The target is a DUF3846 domain-containing protein from unclassified Caudoviricetes, possibly just one domain of it.

Target sequence: MTNRLAVLLRTDGTLDQIDLGKTDRQALDALYSAIGCSAVDMIAIAPNLHLWVDDEALLDQDFTVDDEGRVTASAAVPNRYAGAIVTAVTQSILGQELYGNVVFTAGADEEGNTMGLRSDFVGTLEGWVAKIQPLLDDEEG

Starting minibinder: SSPYSIKEIAEALREYGALKILEKAGNNIEMVIELLKPLVERFKGSPVERQFKDLLKGAQSDDPFERGFVFVVLNLAKQRIEREQ

Backbone model:
């Protein structure tokens, strides 16, 4: 039985269930391991749906220079699935790019403790990714 | 396979001159609905008509994700227009 359910969404659209454990330390360690970072930020995209990201994800825009000397996009990998889900949930045309692997949790309780997702929400996320994937694949072709 | 072609939608939105309306809509689903209605009529008989009908139906859905998915499609189309300008 999972103590507090969370879901990792990777940049390629794959999902994994993770357990945040019982304590704040266990939750942070799980987030660090899943995302691959040492510090996280939280975005509240709905009252009962929070998104955790690398706190450097929006600032980790390393510049590269192309053969003409122009500054190009960062080497950080955008998470187009996470971006699309945030856009859909927040209903915002002007969403910002998200980078790297991300983790979904529920919202916080009255004491500020991060809650685990309902188990049926995993299927909801799988459905959302499945609907978004062909749209992103079509745009690439 | 996707039921939407971002290329076809973007081309139609650009031809209609919808970029400023999209920017103004932001998170306003009512403005999105009022944009989509004339687009269905403007592109009647073309392949993109069905796609605008589907978006209009989605915007009026009881399912909040279906409503939000309309924003996903329109945002991708908007980004494509911006890249081509």
């Amino acid at each position: 039985m999972t103590n507090r359910l969370a879901v990792l969404l990777r940049t390629d659209g794959t999902l994994d269930q993770i357990d945040l454990g019982k304590t704040d330390r266990q939750a942070l360690d799980a987030l660090y391991s899943a995302i691959g970072c040492s510090a996280v930020d939280m975005i509240a995209i709905a009252p009962n749906l929070h998104l955790w990201v690398d706190d450097e994800a929006l600032l980790d825009q390393d510049f590269t220079v192309d053969d003409e000397g122009r500054v190009t996009a960062s080497a950080a990998v955008p998470n187009r699935y996470a971006g699309a889900i945030v856009t859909a949930v927040t209903q915002s045309i002007l969403g910002q790019e998200l980078y790297g692997n991300v983790v979904f949790t529920a919202g916080a309780d009255e004491e500020g403790n991060t809650m685990g997702l309902r188990s049926d929400f995993v299927g909801t996320l799988e459905g959302w990714v499945a609907k978004i994937q062909p749209l992103l694949d079509d745009e690439e072709g | 396979s996707s039921p939407y072609s971002i290329k076809e939608i973007a081309e139609a939105l650009r031809e209609y001159g919808a970029l400023k309306i999209l920017e103004k809509a932001g998170n306003n689903i009512e403005m999105v609905i009022e944009l989509l209605k004339p687009l269905v009529e403007r592109f009647k008989g073309s392949p993109v008509e069905r796609q605008f009908k589907d978006l209009l139906k989605g915007a009026q859905s009881d399912d909040p994700f279906e409503r939000g998915f309309v924003f996903v499609v329109l945002n991708l189309a908007k980004q494509r227009i911006e890249r081509e300008q």

All structures and binding changes here are computed predictions, not experimental observations.

The first step was E66K+L76K, both in binder helix 5. E66 had formed a salt bridge with target K131, and L76 had rested against target L135 and L136. Predicted affinity fell, and the starting design remained the reference. K76 paired with target E139, but binder R80 and R83 lost their bridges to it, and K66 found no partner. Positive charge beside K131 and a lysine in a hydrophobic patch were both plausible costs.

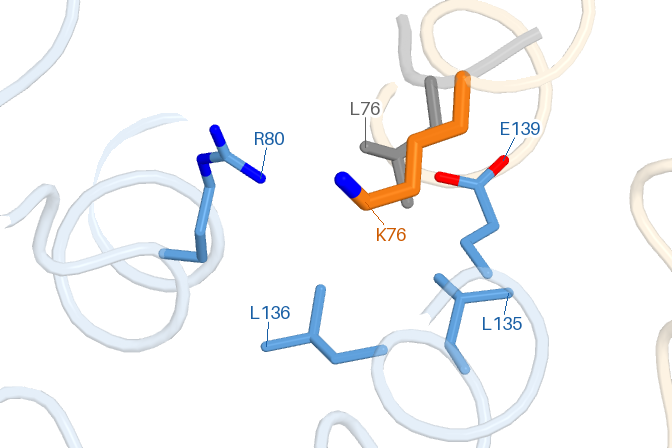
L76K near target R80, L135, L136 and E139, with the old side chain gray, the new one orange and target residues blue. These views use one predicted model apiece and draw its polar contacts as dashes; a bond that most other predictions lack is treated as absent in the text.

A12V+K20E changed residues in binder helices 1 and 2, neither in steady contact with the target. Predicted affinity stayed about level, and the reference stood. The new side chains made no lasting contact either. Binder E66 lost its bridge to target K131, suggesting that this pairing was dispensable.

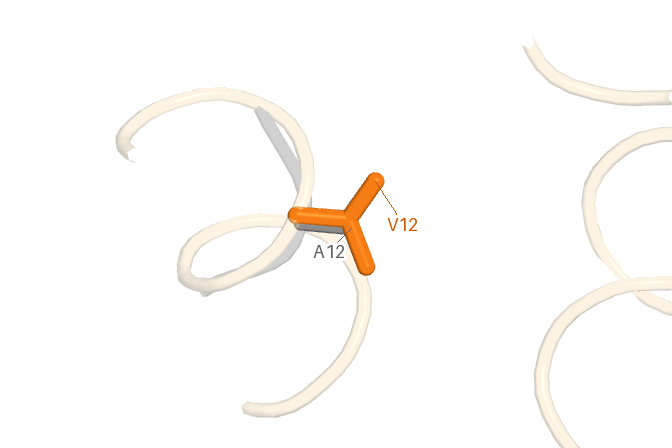
A12V, with the old binder laid onto the new pose and no target residue close enough to draw.

In P64S+Q79E, both in binder helix 5, the proline had grazed target A88 and Q91, while the glutamine had no regular partner. The modelled interface improved, and this design became the reference. S64 grazed the same residues and E79 made no steady contact, so the contacts did not explain the gain.

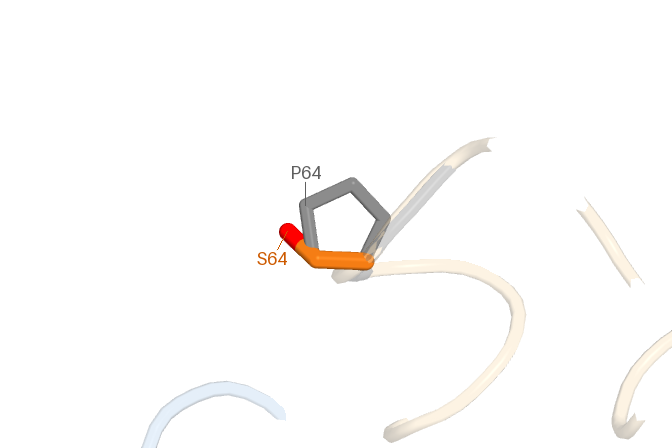
P64S, with no target residue close enough to draw.

E66R+R83F replaced two binder residues that formed salt bridges, with target K131 and E139 respectively. Predicted affinity was lower, so both changes were dropped. Neither replacement held a contact, and binder R80 also lost its bridge to E139. As with E66K, a positive side chain near K131 may have been unfavorable.

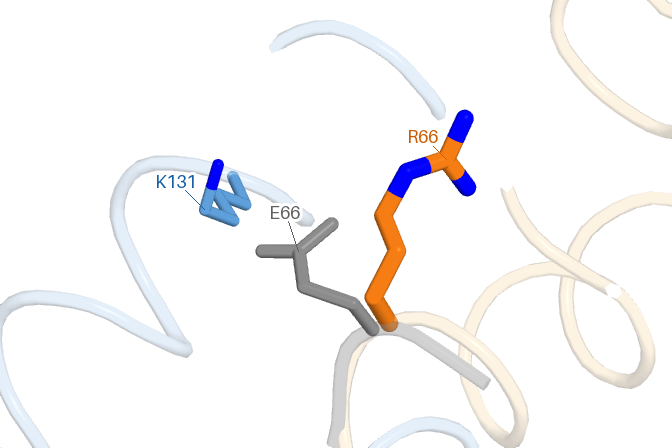
E66R beside target K131.

Next came I6A+R80F. Binder I6, in helix 1, had lain against target L135 and E139, and binder R80 had bridged to E139. Predicted affinity hardly moved, and the reference was kept. Both positions lost contact, while binder S2 gained a hydrogen bond to target D138. Either that compensated, or the lost contacts had contributed little.

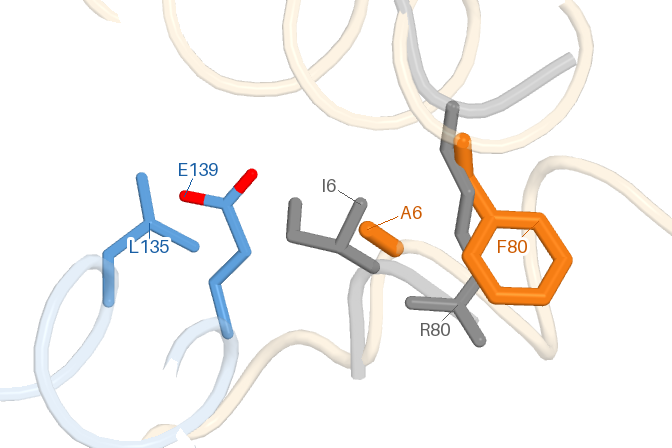
I6A and R80F with target L135 and E139.

S2Y+F71S altered a serine in the binder's N-terminal loop, which touched target P134, and a helix 5 phenylalanine lying against target Q91. The modelled interface was about as good as before, leaving the reference unchanged. Y2 made no steady contact, but S71 hydrogen-bonded to the Q91 backbone and binder N75 to that of target I93. These bonds may have made up for the missing ring.

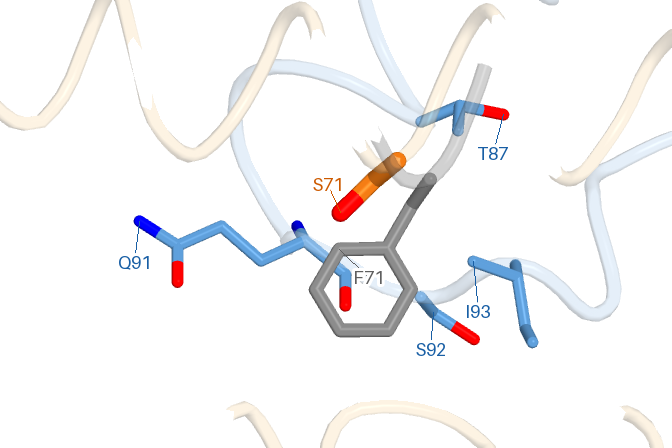
F71S with target T87, Q91, S92 and I93.

With S5Y+I6H, the binder gave up a serine that brushed target D138 and the isoleucine against target L135 and E139. Predicted affinity fell, and the pair was discarded. Y5 still only brushed D138, while H6 hydrogen-bonded to it but left L135. Binder R80 lost its bridge, and binder E79 sat near the like-charged E139. Similar losses had been tolerated with I6A+R80F, so the added bulk may have mattered more.

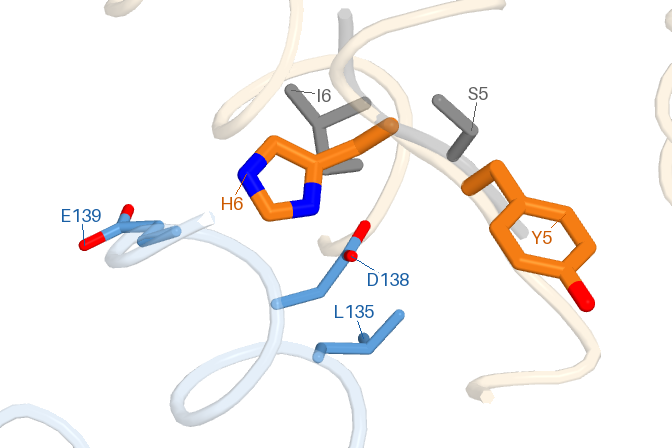
I6H and S5Y with target L135, D138 and E139.

S5H+G68Y changed the same serine near target D138 and a binder helix 5 glycine in slight contact with target T87, A88 and Q91. The modelled interface deteriorated sharply, and the reference stayed. H5 hydrogen-bonded to D138, and Y68 met A88 and hydrogen-bonded to Q91. Despite these added contacts, tyrosine may have been too large where the helix approached the target so closely.

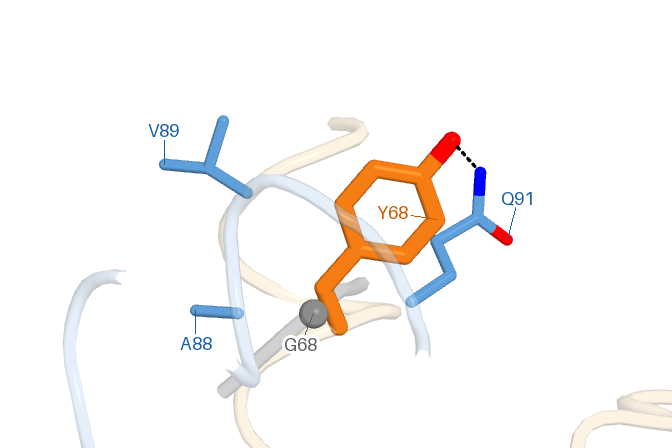
G68Y with target A88, V89 and Q91.

G68A+R80H revisited that glycine, along with the binder arginine bridged to target E139. Predicted affinity rose substantially, making this the new reference. A68 nestled against target A88, Q91 and W128, and H80 hydrogen-bonded to E139. Binder N27 and S64 gained hydrogen bonds to target S92 and Q91, while the E66 bridge disappeared. A methyl group plausibly filled a small gap and steadied the helix, though neither change was tested alone.

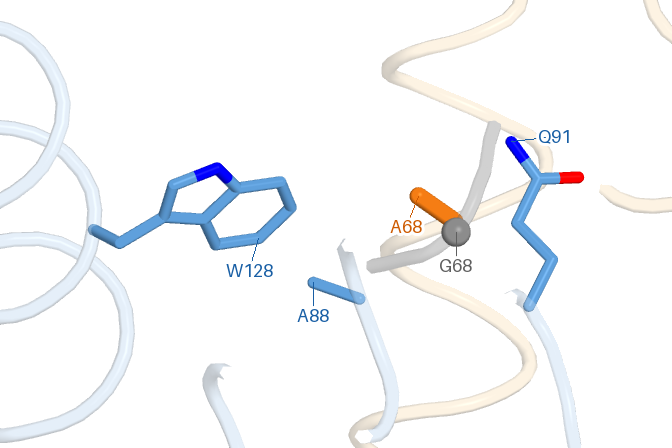
G68A with target A88, Q91 and W128.

Y4R+L22F involved two marginal binder contacts: Y4, in the N-terminal loop, skimmed target L135 and D138, and L22, in helix 2, skimmed target I93. Predicted affinity was much lower, and neither change was kept. R4 settled against L135 and F22 remained marginal, but binder G26 and N27 lost their hydrogen bonds to target I93 and S92. The larger ring may have displaced their loop.

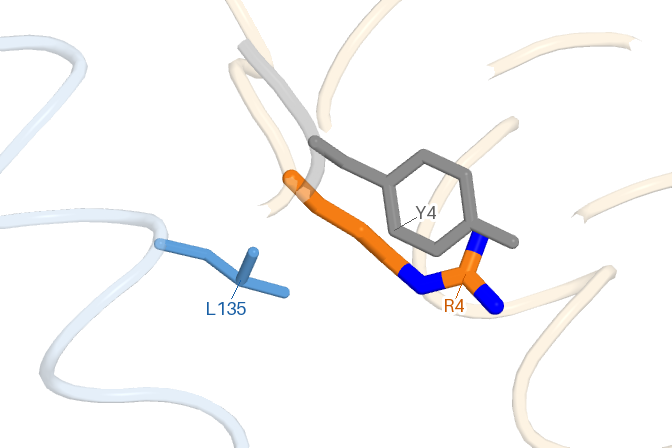
Y4R beside target L135.

G26V+N27Y changed that binder loop directly. G26 had shared a backbone-to-backbone hydrogen bond with target I93, and N27 had bonded through its backbone to target S92. Predicted affinity fell steeply, so the reference held. Both positions lost contact, and binder S64 lost its bonds to target Q91. Glycine and asparagine adopt backbone angles that most residues disfavor, so the loop probably needed at least one of them for its shape.

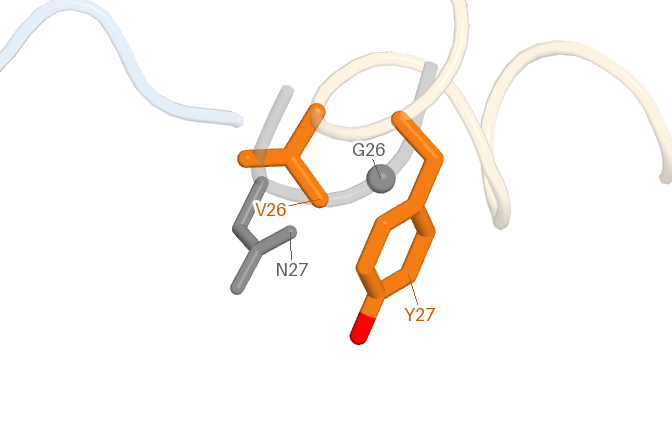
N27Y and G26V, with the old binder laid onto the new pose and no target residue close enough to draw.

In binder helix 5, F69R+L76W replaced two residues that leaned on target L135. L76 also touched target L136 and hydrogen-bonded through its backbone to target R80. The result, a marked deterioration of the modelled interface, was not carried forward. W76 additionally reached target A84 and I132, but R69 kept only faint contact with L135, and binder I6 lost it. Charge on this hydrophobic patch, or crowding by tryptophan, likely outweighed the extra contacts.

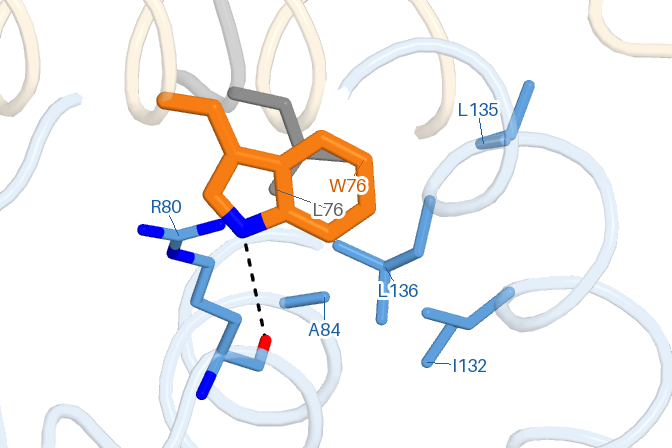
L76W with target R80, A84, I132, L135 and L136.

F71L+L76I exchanged the binder phenylalanine, now spanning target Q91, S92 and I93, and the leucine on target L135 and L136. Predicted affinity dropped a long way, and the reference was retained. The new side chains kept those neighbors, but the binder shifted, losing the backbone bonds from position 76 to target R80 and from G26 to target I93. Shape apparently mattered as well as hydrophobicity, and isoleucine's branch near the backbone may have fitted poorly.

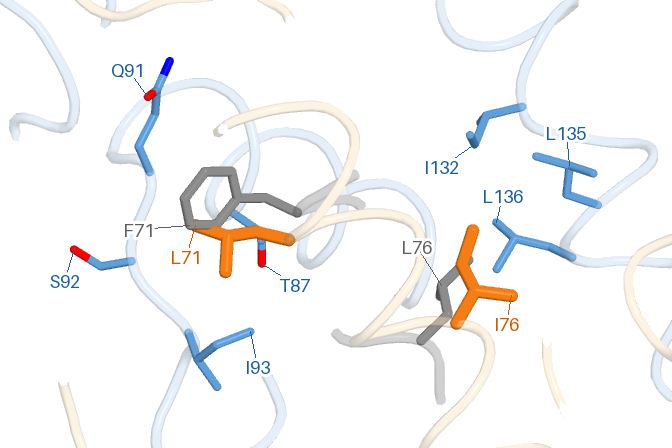
F71L and L76I with target T87, Q91, S92, I93, I132, L135 and L136.

Before I6K+E79F, binder I6 touched target L135 and E139, and binder E79 now bridged to target R80, close to the like-charged target E97. Predicted affinity was far lower with the changes, which were set aside. K6 paired with E139, and F79 lay along the target loop from L94 to E97. The bridge to target R80 was gone, as were hydrogen bonds from binder N27, L76 and H80, probably costing more than the new contacts returned.

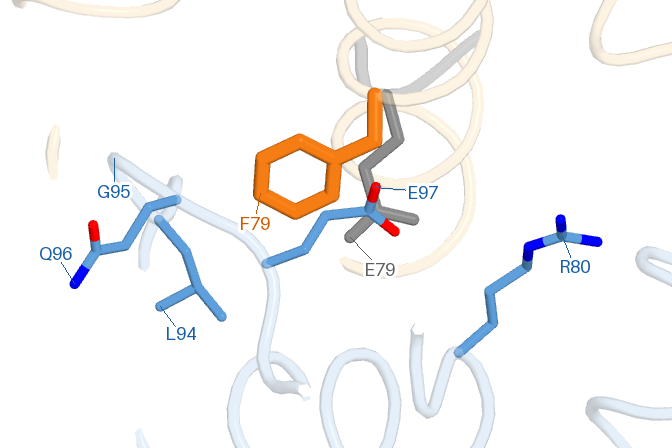
E79F with target R80, L94, G95, Q96 and E97.

V32I+F71Y enlarged a binder helix 3 valine without steady target contact and the phenylalanine over target Q91, S92 and I93. The modelled interface deteriorated greatly, and the reference stood. I32 stayed clear of the target and Y71 kept the same neighbors, but binder N27 and S64 lost hydrogen bonds to S92 and Q91. The added hydroxyl may have disturbed that loop, or I32 the binder's own packing.

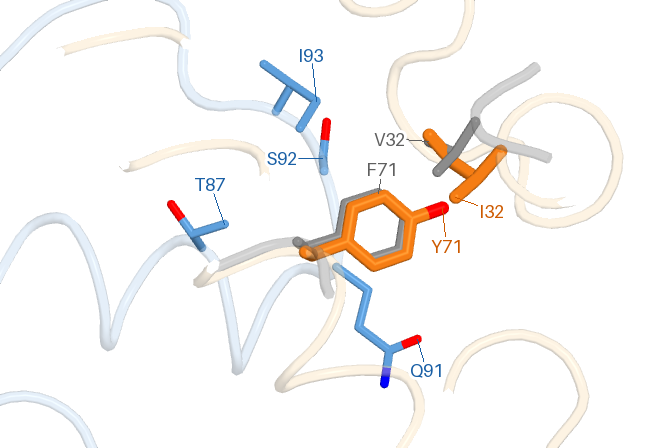
F71Y and V32I with target T87, Q91, S92 and I93.

I6Y+F71D changed the binder isoleucine on target L135 and E139 and, again, the phenylalanine over target Q91 to I93. Predicted affinity fell heavily, and the variant was rejected. It could not be placed reliably on the target, so its contacts were unknown. Burying a charge at 71 or adding bulk at 6 could have been responsible.

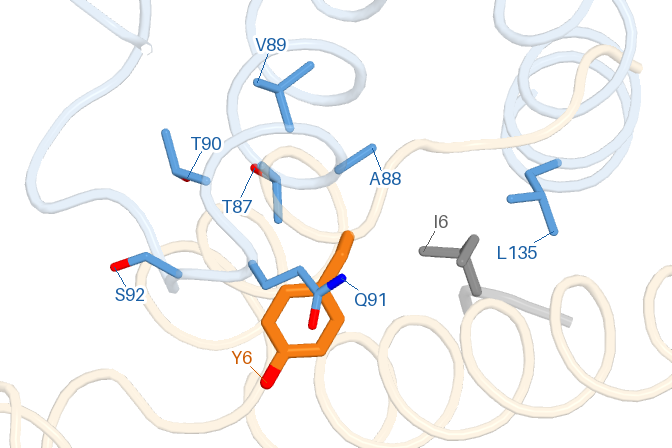
I6Y, laid onto the earlier design's pose, with target T87, A88, V89, T90, Q91, S92 and L135.

L22I+L74Q altered leucines in binder helices 2 and 5, each at the fringe of target I93. Much lower predicted affinity left the reference in place. The binding pose was again uncertain. These leucines may have mainly supported the binder's own fold, which a polar glutamine could have weakened.

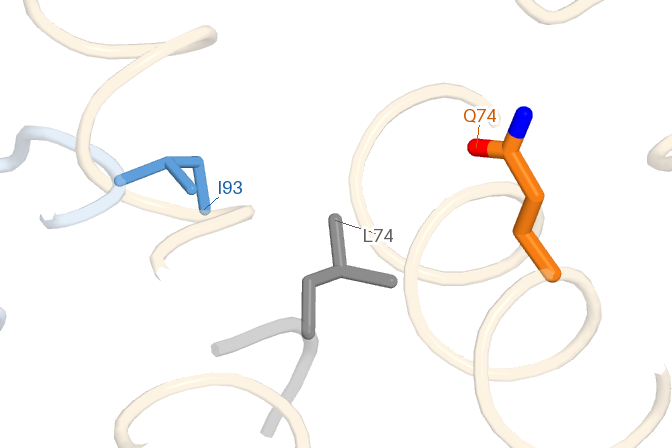
L74Q, laid onto the earlier design's pose, beside target I93.

The best design overall carried P64S+Q79E+G68A+R80H, with a confidently modelled interface and much higher predicted affinity than the start.

Final sequence: SSPYSIKEIAEALREYGALKILEKAGNNIEMVIELLKPLVERFKGSPVERQFKDLLKGAQSDDSFERAFVFVVLNLAKEHIEREQ

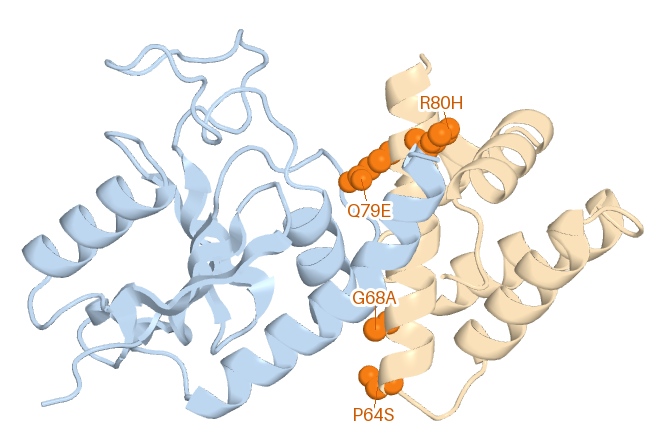
The final complex, with the target pale blue, the binder pale orange and side chains that differ from the start as orange spheres.

The predictions favored a binder whose helix 5 covered the target's hydrophobic surface, with F65 on W128, a small alanine at 68 against A88, Q91 and W128, V72 on A84 and A88, and F69 and L76 on L135. The target loop around Q91 to I93 was best met by hydrogen bonds from binder G26, N27 and S64. Binder F71 covered that loop, although serine was tolerated there in an earlier reference. At the edge, the best design paired binder E79 with target R80 and binder H80 with target E139.

Since changes came in pairs, individual blame remained an inference. The predictions argued against positive charge at binder 66, 69 or 76, a large residue at 68, bulkier residues at 6, a different shape at 76, and anything that disturbed the G26–N27 loop. Extra contacts tended not to help when existing hydrogen bonds were lost with them.